# Interface mutations in a minibinder against a bacterial CheW-like domain

The target is a bacterial CheW-like domain-containing protein.

Target sequence: MEIVENNEEIKGKQISKQLCGFKIKGDYYAVSVLDVQEVIKPHSLTPVPLSPDYVKGLINLRGQIVTSISLRRLFKMDDATEADHMNIIVRSGDSLYALMVDEILDVIDVEEQTYENIPDTINEEIKKYINGVHKLENHLLILLDLEKVLTVDI

Starting binder sequence: GEIVRRMMEEYRRLYENAGSEREKRQVFREAYRYLLALLEYGSPDSTDEEISLHIEDLFAMVR

In silico complex, binder last:
């Protein structure tokens, strides 16, 4: 029997997505591993004149210019200690962006059935940048919408 | 360095030979944790840039 018999295995498991987790101000966030290129420690930033405060500067990553975006600033949060941040390099089209986050977490396997629409209790400043959430055993995992994060109306 | 390169070759082999998607995801997670630990605590035979390149290769493998 053909593909139809294997359909239940794929559909029944609701195929796990692997997400690259990170923390910002004690809350748990993630992006799809398919959108991640790499993780790097803090790098020297070249300032961008007249840029919004969440554009922290440019990183020269092996000859490719990467725009660094502070998620704390994008979310209108207080600054963290800049020296303690990490960078998740994400792919969007032909461009690379560095998402500055407080802490890198493990890769997390999620199932579609734990996915929920954005709770009303989520901070309004964050809602416009997220797809939804995954209810995990011990915490809520906030799934970022990279298109919204990287397509900023300024 | 040689130690990290050999470990990543082993993780790639385990990934490619895994018998299920669940096993592939587990191998990926373990390799990622290994590289993150090296990036955080340092490696005697690899620079941060070398570790980050291994992380890039790891993410490319699952795409």
């Amino acid at each position: 029997m053909e593909i139809v018999e294997n359909n239940e295995e794929i559909k029944g498991k609701q195929i796990s997505k692997q997400l690259c987790g990170f923390k910002i101000k004690g809350d748990y966030y993630a992006v799809s591993v398919l959108d991640v290129q790499e993780v790097i420690k803090p790098h020297s930033l070249t300032p961008v004149p007249l840029s919004p405060d969440y554009v922290k500067g440019l990183i020269n990553l092996r000859g490719q210019i990467v725009t660094s975006i502070s998620l704390r600033r994008l979310f209108k949060m207080d600054d963290a200690t800049e020296a303690d941040h990490m960078n998740i390099i994400v792919r969007s089209g032909d461009s690379l962006y560095a998402l500055m986050v407080d802490e890198i977490l493990d890769v997390i396997d999620v199932e579609e059935q734990t996915y929920e629409n954005i709770p009303d209790t989520i901070n309004e400043e964050i809602k416009k940048y997220i797809n939804g959430v995954h209810k995990l055993e011990n915490h809520l995992l906030i799934l970022l919408d990279l298109e919204k994060v990287l397509t900023v109306d300024i | 360095g040689e130690i990290v390169r050999r470990m990543m070759e082993e993780y790639r082999r385990l990934y490619e030979n895994a018998g299920s998607e669940r096993e592939k995801r587990q191998v990926f997670r373990e390799a990622y944790r290994y590289l993150l630990a090296l990036l955080e605590y340092g490696s005697p035979d690899s620079t941060d840039e070398e570790i980050s390149l291994h992380i890039e290769d790891l993410f490319a493998m699952v795409r």

All structures and binding effects here are model predictions, and experiments might show something different.

## Binder helices 2 and 3

The binder mutant p.Tyr32Met/p.Asp48Trp/p.Glu56Ser/p.Phe59Trp shows greatly reduced predicted binding. In the starting design, Tyr32 lies against target Val39, Asp106 and Val107, and Phe59 against target Val33, Val36 and Gln37. Asp48 and Glu56 form salt bridges with target Lys41 and Arg62, respectively. The mutant cannot be placed reliably, and no single mutation can be blamed. The starting design remains the running best.

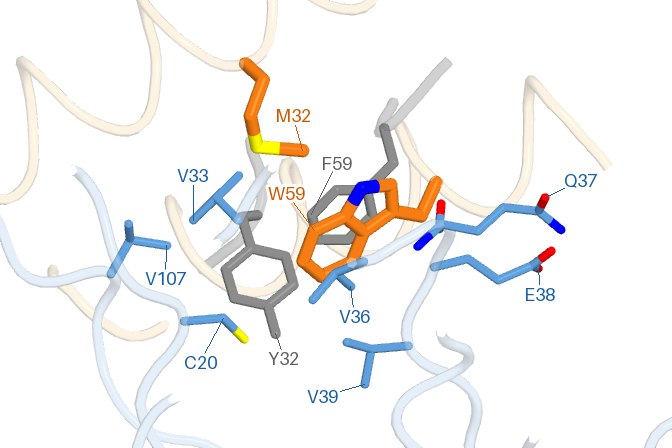
Binder p.Phe59Trp/p.Tyr32Met near target Val33, Val36, Val39 and Val107, with old side chains gray, new ones orange and target residues blue. In every panel, a dashed line is a polar contact in that particular model; the description keeps to bonds found in a majority of the models.

The binder is changed by p.Arg33Glu/p.Leu39Gln/p.Asp48Thr/p.Val62Ala, and severe impairment of modelled binding follows. Glu33 puts a like charge beside target Asp106, where arginine made a salt bridge, and Thr48 gives up the bridge to target Lys41. Gln39 trades packing against target Val39 for a hydrogen bond to its backbone, while binder position 62 stays peripheral. Poorer charge pairing plausibly contributes, and the mutant is dropped.

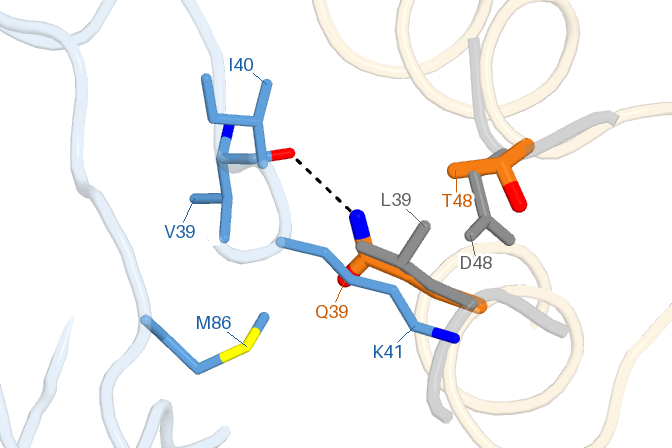
Binder p.Leu39Gln/p.Asp48Thr beside target Val39, Ile40, Lys41 and Met86.

## The edge at target Gln18 and Asp109

What p.Arg29Lys produces is essentially unaltered predicted binding. Lysine keeps the salt bridge to target Asp109 and shifts its packing from target Asp106 to Val107. Either long, positive side chain appears to suit this acidic edge, and the running best keeps Arg29.

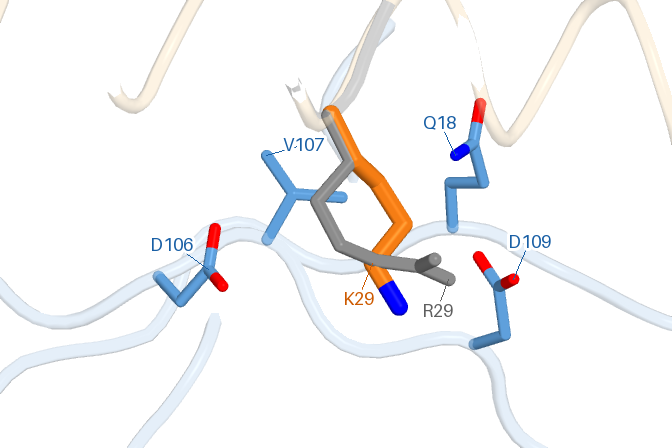
Binder p.Arg29Lys with target Asp106, Val107 and Asp109.

The p.Arg25Asn mutant shows about the same computed binding as the running best. Asparagine preserves the packing and backbone hydrogen bond with target Gln18 but loses the salt bridge to target Asp109. That bridge seems dispensable, as surface ion pairs competing with water often are. Arg25 is retained.

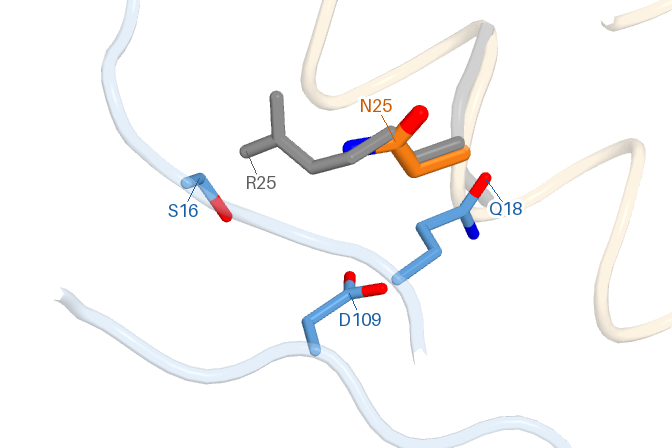
Binder p.Arg25Asn with target Ser16, Gln18 and Asp109.

## The target's valine patch and Arg62 loop

With p.Phe28Ile/p.Arg33Met/p.Glu49Phe/p.Leu53Lys, the predicted result is a large impairment of binding. Phe28 reaches target Gln18, Val33 and Val107, whereas the shorter isoleucine meets only Gln18. Met33 touches target Asp106 without the former salt bridge, and Phe49 settles against target Arg62 as Lys53 leaves it. Uncovering the valines is a plausible cost, though the four effects cannot be separated. None of the mutations is kept.

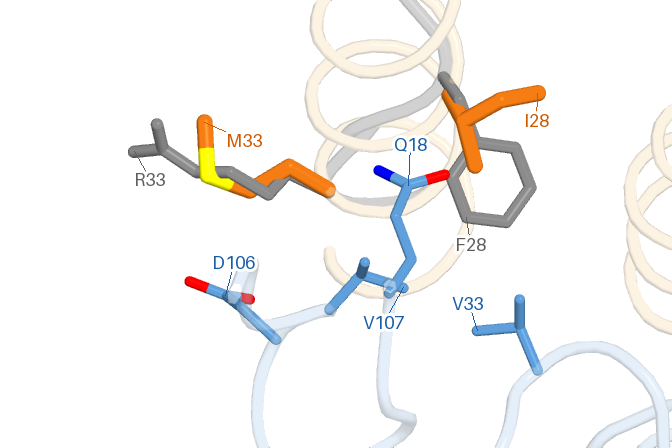
Binder p.Phe28Ile/p.Arg33Met near target Gln18, Val33, Asp106 and Val107.

The combination p.Phe28Ile/p.Leu36Ala/p.Glu56Phe/p.Phe59Asp produces far weaker modelled binding and is discarded. No dependable bound arrangement emerges, so only the old contacts offer clues. Alanine shortens the side chain that rested on target Ile104, Phe56 cannot form a salt bridge with target Arg62, and aspartate brings charge to a position facing target Val33 and Val36.

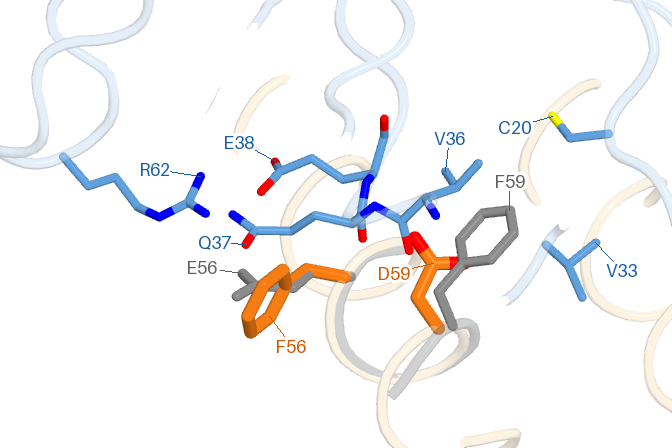
Binder p.Phe59Asp/p.Glu56Phe, overlaid on the earlier design's pose, near target Val33, Val36, Glu38 and Arg62.

The p.Phe28Lys mutant shows sharply reduced predicted binding. Lysine makes no stable contact with the target, abandoning the ring's packing against target Gln18, Val33 and Val107. A charged amine is costly to bury against valines, which probably explains why it cannot stand in for the ring. Phe28 stays.

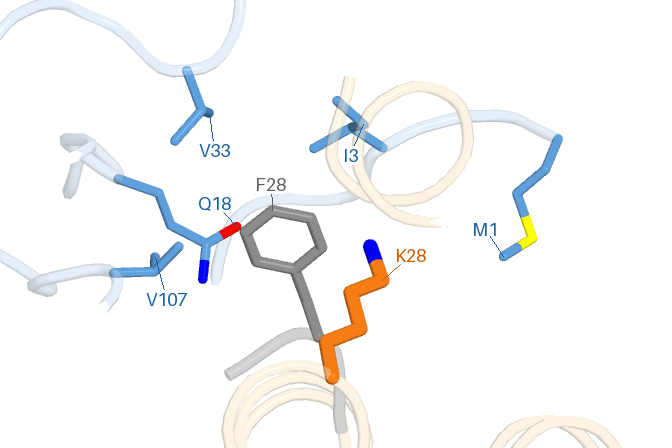
Binder p.Phe28Lys with target Gln18, Val33 and Val107.

The binder is changed by p.Leu53Met, with little net effect on computed binding. Methionine leans on target Arg62 just as leucine does, suggesting that either nonpolar chain can cover the arginine. The running best keeps Leu53.

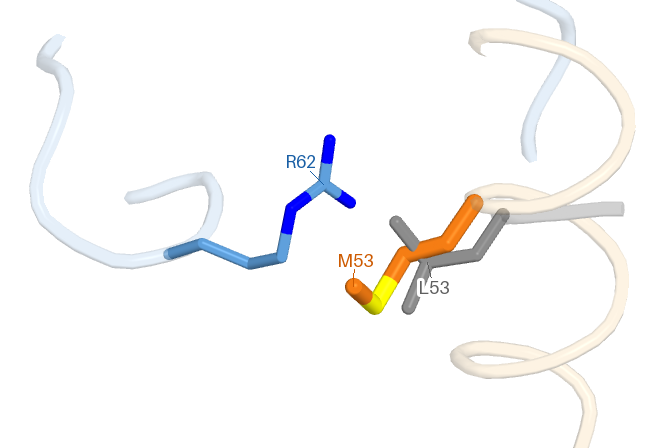
Binder p.Leu53Met beside target Arg62.

What p.Phe59Ile produces is weaker predicted binding. Of the ring's target partners, Val33, Val36 and Gln37, isoleucine retains only Val36, and binder Ile55 also loses contact with target Val39. Hydrophobicity alone therefore seems insufficient without the breadth of the ring, and Phe59 is retained.

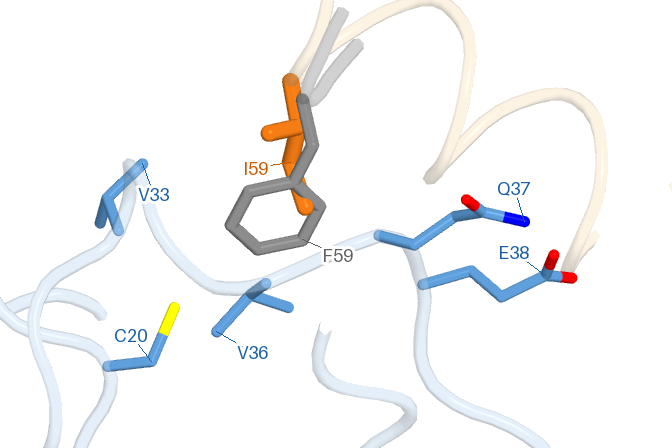
Binder p.Phe59Ile with target Val33, Val36 and Gln37.

## The strands around target Val39 and Ile104

The p.Arg25Ser/p.Leu36Tyr/p.Ile55Asn/p.Phe59Ile mutant shows greatly reduced modelled binding and is set aside. Its position on the target is uncertain. Besides repeating the unfavorable Ile59, it puts a polar amide where Ile55 met target Glu38 and Val39, and a bulky ring where Leu36 met target Ile104. Either could deepen the loss.

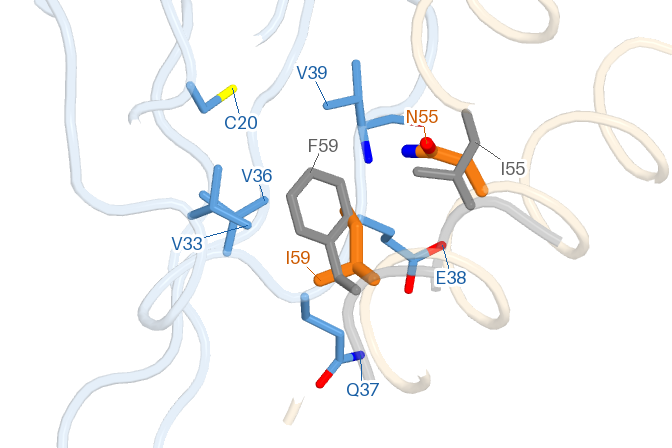
Binder p.Phe59Ile/p.Ile55Asn near target Val33, Val36, Glu38 and Val39.

After p.Phe28Pro/p.Leu39Lys/p.Glu49Asp/p.Leu53Phe, severe impairment of binding is predicted. There is no trustworthy complex to inspect. Proline removes the Phe28 ring and may distort binder helix 2, while lysine adds a positive charge where Leu39 touched target Val39 and the already positive Lys41. The running best is unchanged.

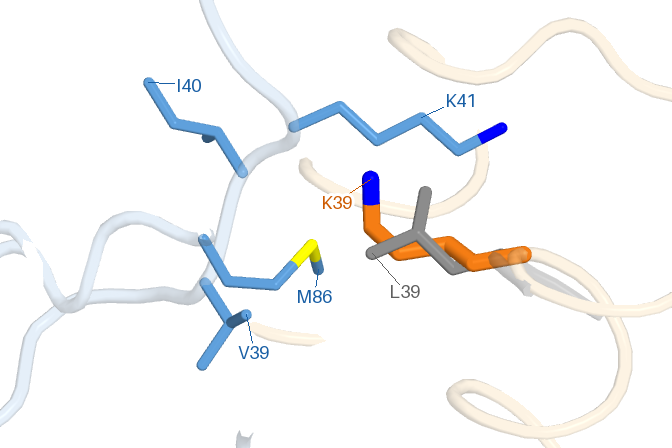
Binder p.Leu39Lys, overlaid on the earlier design's pose, near target Val39, Ile40, Lys41 and Met86.

The set p.Tyr32Met/p.Leu39Gln/p.Ser52Lys/p.Arg63Leu produces far weaker computed binding and is not adopted. In the running best, Ser52 and Arg63 hydrogen-bond to the target backbone at Val39 and Val36, respectively. Replacing both along with the Tyr32 ring may remove several anchors at once, although the mutant's placement is too uncertain to confirm this.

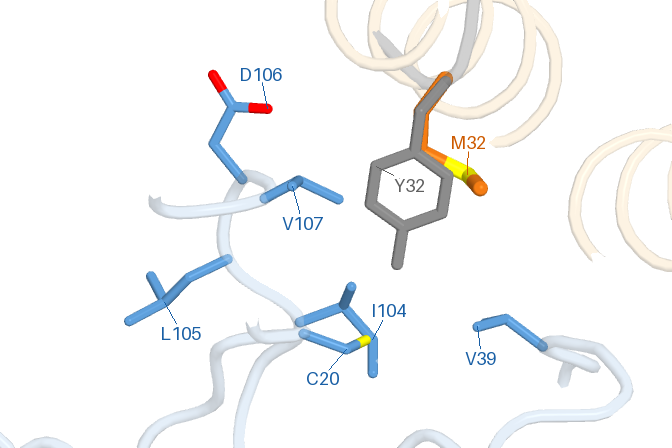
Binder p.Tyr32Met, overlaid on the earlier design's pose, near target Val39, Ile104, Asp106 and Val107.

The p.Tyr32Arg mutant shows greatly reduced predicted binding and is rejected. It has no well-defined binding mode. Arginine could in principle pair with target Asp106, but tyrosine also covers target Val39 and Val107, and that nonpolar surface probably tolerates a charge poorly.

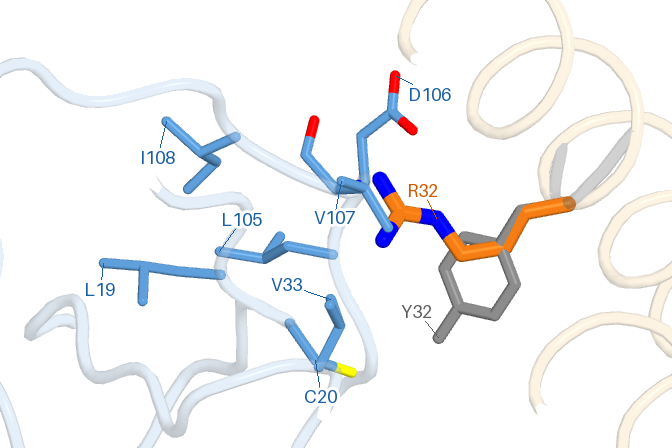
Binder p.Tyr32Arg, overlaid on the earlier design's pose, near target Cys20, Asp106 and Val107.

The binder is changed by p.Tyr32Phe, and what follows is enhanced modelled binding. The ring keeps its contacts with target Val39, Asp106 and Val107 and adds Ile104. Binder Arg25 and Arg29 also gain packing against target Asp109 and Val107, respectively. Removing the hydroxyl likely lets the ring sit more comfortably among nonpolar side chains. This mutant becomes the running best.

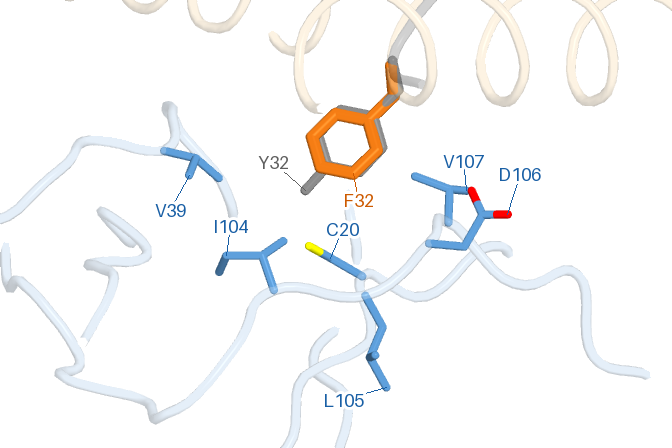
Binder p.Tyr32Phe with target Val39, Ile104, Asp106 and Val107.

## The charged rim at target Glu9, Glu38 and Arg62

On the Phe32 background, p.Glu21Arg produces weaker predicted binding and is not kept. Neither side chain at binder position 21 holds a steady contact with the target. Elsewhere, binder Glu49 loses a salt bridge that it makes to target Arg62 in the running best, and Phe28 gains contact with target Gln18. Contacts at the mutated site do not explain the decline.

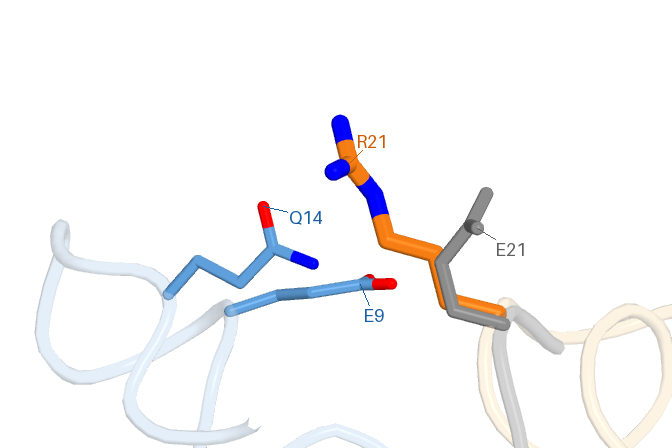
Binder p.Glu21Arg with target Glu9 and Gln14.

The p.Leu53Phe mutant shows reduced computed binding. Phenylalanine only grazes target Arg62, which leucine packed against, and binder Glu49 loses both its packing and its salt bridge with that arginine. Since methionine was tolerated earlier, the rigid, bulky ring may simply fit poorly here. Leu53 stays.

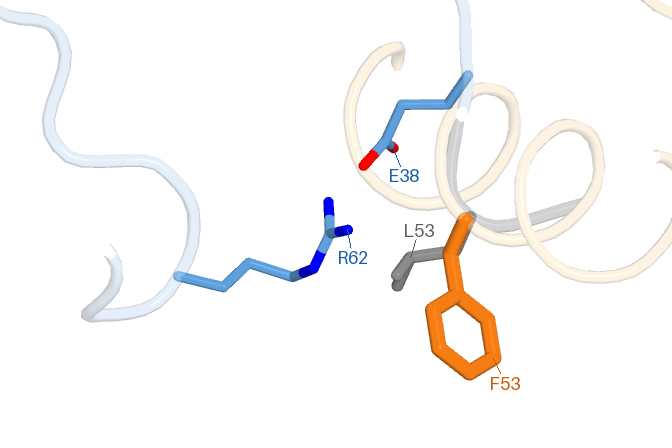
Binder p.Leu53Phe with target Glu38 and Arg62.

With p.Glu40Asp/p.Glu49Ala/p.Ser52Asn/p.Phe59Arg, the expected consequence for binding is severe impairment. The mutant finds no reliable position on the target. Arg59 brings charge to the site facing target Val33 and Val36, Ala49 cannot bridge to target Arg62, and Asn52 may disturb the hydrogen bond to the backbone of target Val39. Any of these could contribute, and the running best stands.

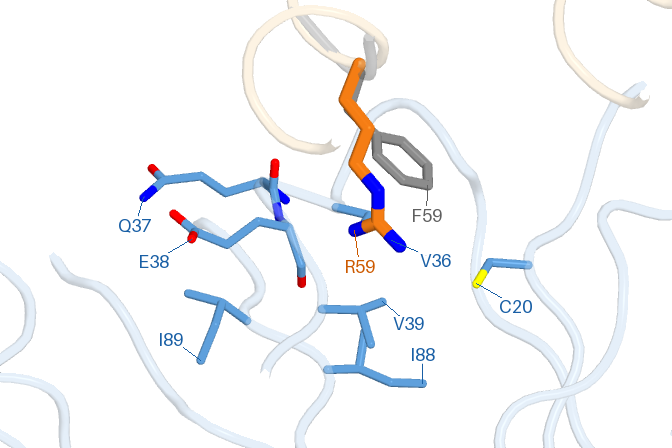
Binder p.Phe59Arg, overlaid on the earlier design's pose, near target Cys20, Val36, Gln37 and Val39.

What p.Glu21Arg/p.Arg33Met/p.Glu49Asp/p.Glu56Arg produces is tighter predicted binding. Arg21 now lies against target Glu8 and Glu9, forming a salt bridge with the latter. Met33 packs against target Leu105 and Asp106, while binder Arg29 leaves its bridge with target Asp109 to take over the one with Asp106. Asp49 keeps the pairing with target Arg62. Arg56 removes a like charge from beside target Glu38, but replaces a salt bridge to target Arg62 with possible repulsion.

Because p.Glu21Arg alone is unfavorable, the gain may reflect a joint rearrangement of charge pairs, and no single mutation can be credited. All four are carried forward.

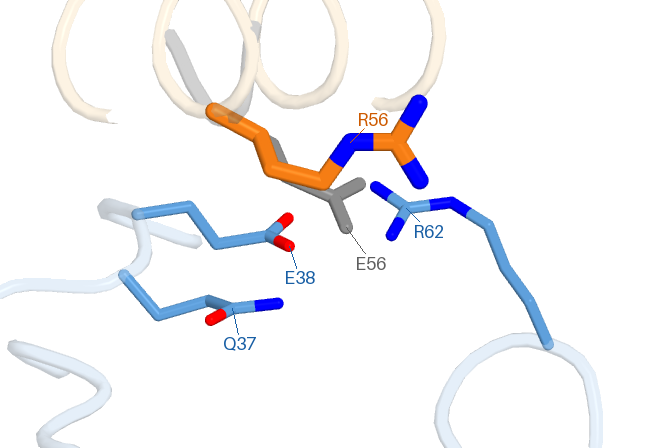
Binder p.Glu56Arg with target Gln37, Glu38 and Arg62.

## The interface as a whole

The best design overall carries p.Glu21Arg/p.Tyr32Phe/p.Arg33Met/p.Glu49Asp/p.Glu56Arg. It is predicted to bind far better than the starting design, and its interface is modelled with confidence.

Final binder sequence: GEIVRRMMEEYRRLYENAGSRREKRQVFREAFMYLLALLEYGSPDSTDDEISLHIRDLFAMVR

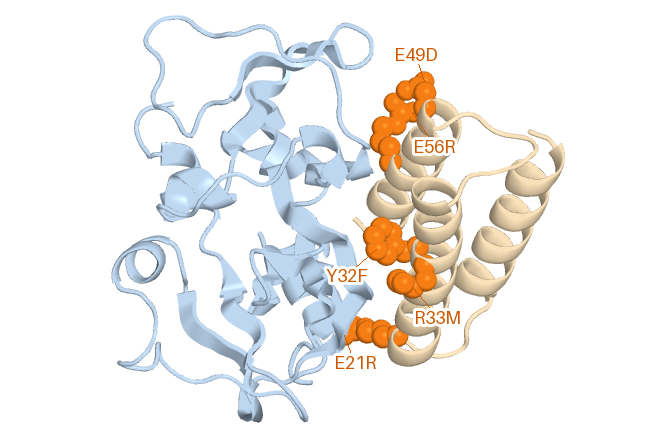
The final complex, with the target pale blue, the binder pale orange and side chains that differ from the start as orange spheres.

The predictions favor phenylalanines at binder positions 28, 32 and 59, together covering target Val33, Val36, Val39, Ile104 and Val107. Single mutations support each of these choices. Around them, the binder retains nonpolar Leu36, Leu39 and Ile55, and hydrogen bonds from Ser52 and Arg63 to the target backbone, although none of these is tested alone.

At the rim, the favored design has acidic residues at binder positions 48 and 49 facing target Lys41 and Arg62, and a positive residue at 29 facing the target's acidic strand. Leucine or methionine suits binder position 53, and position 25 accepts asparagine as well as arginine. Binder Arg21, Met33, Asp49 and Arg56 are supported only as a set.

The predictions disfavor charged side chains at the three aromatic positions, a smaller branched residue at 59 and phenylalanine at 53. Every combination of mutations that alters one of the three rings fares far worse, so the favored approach is to keep that patch aromatic and nonpolar while adjusting the charges around it.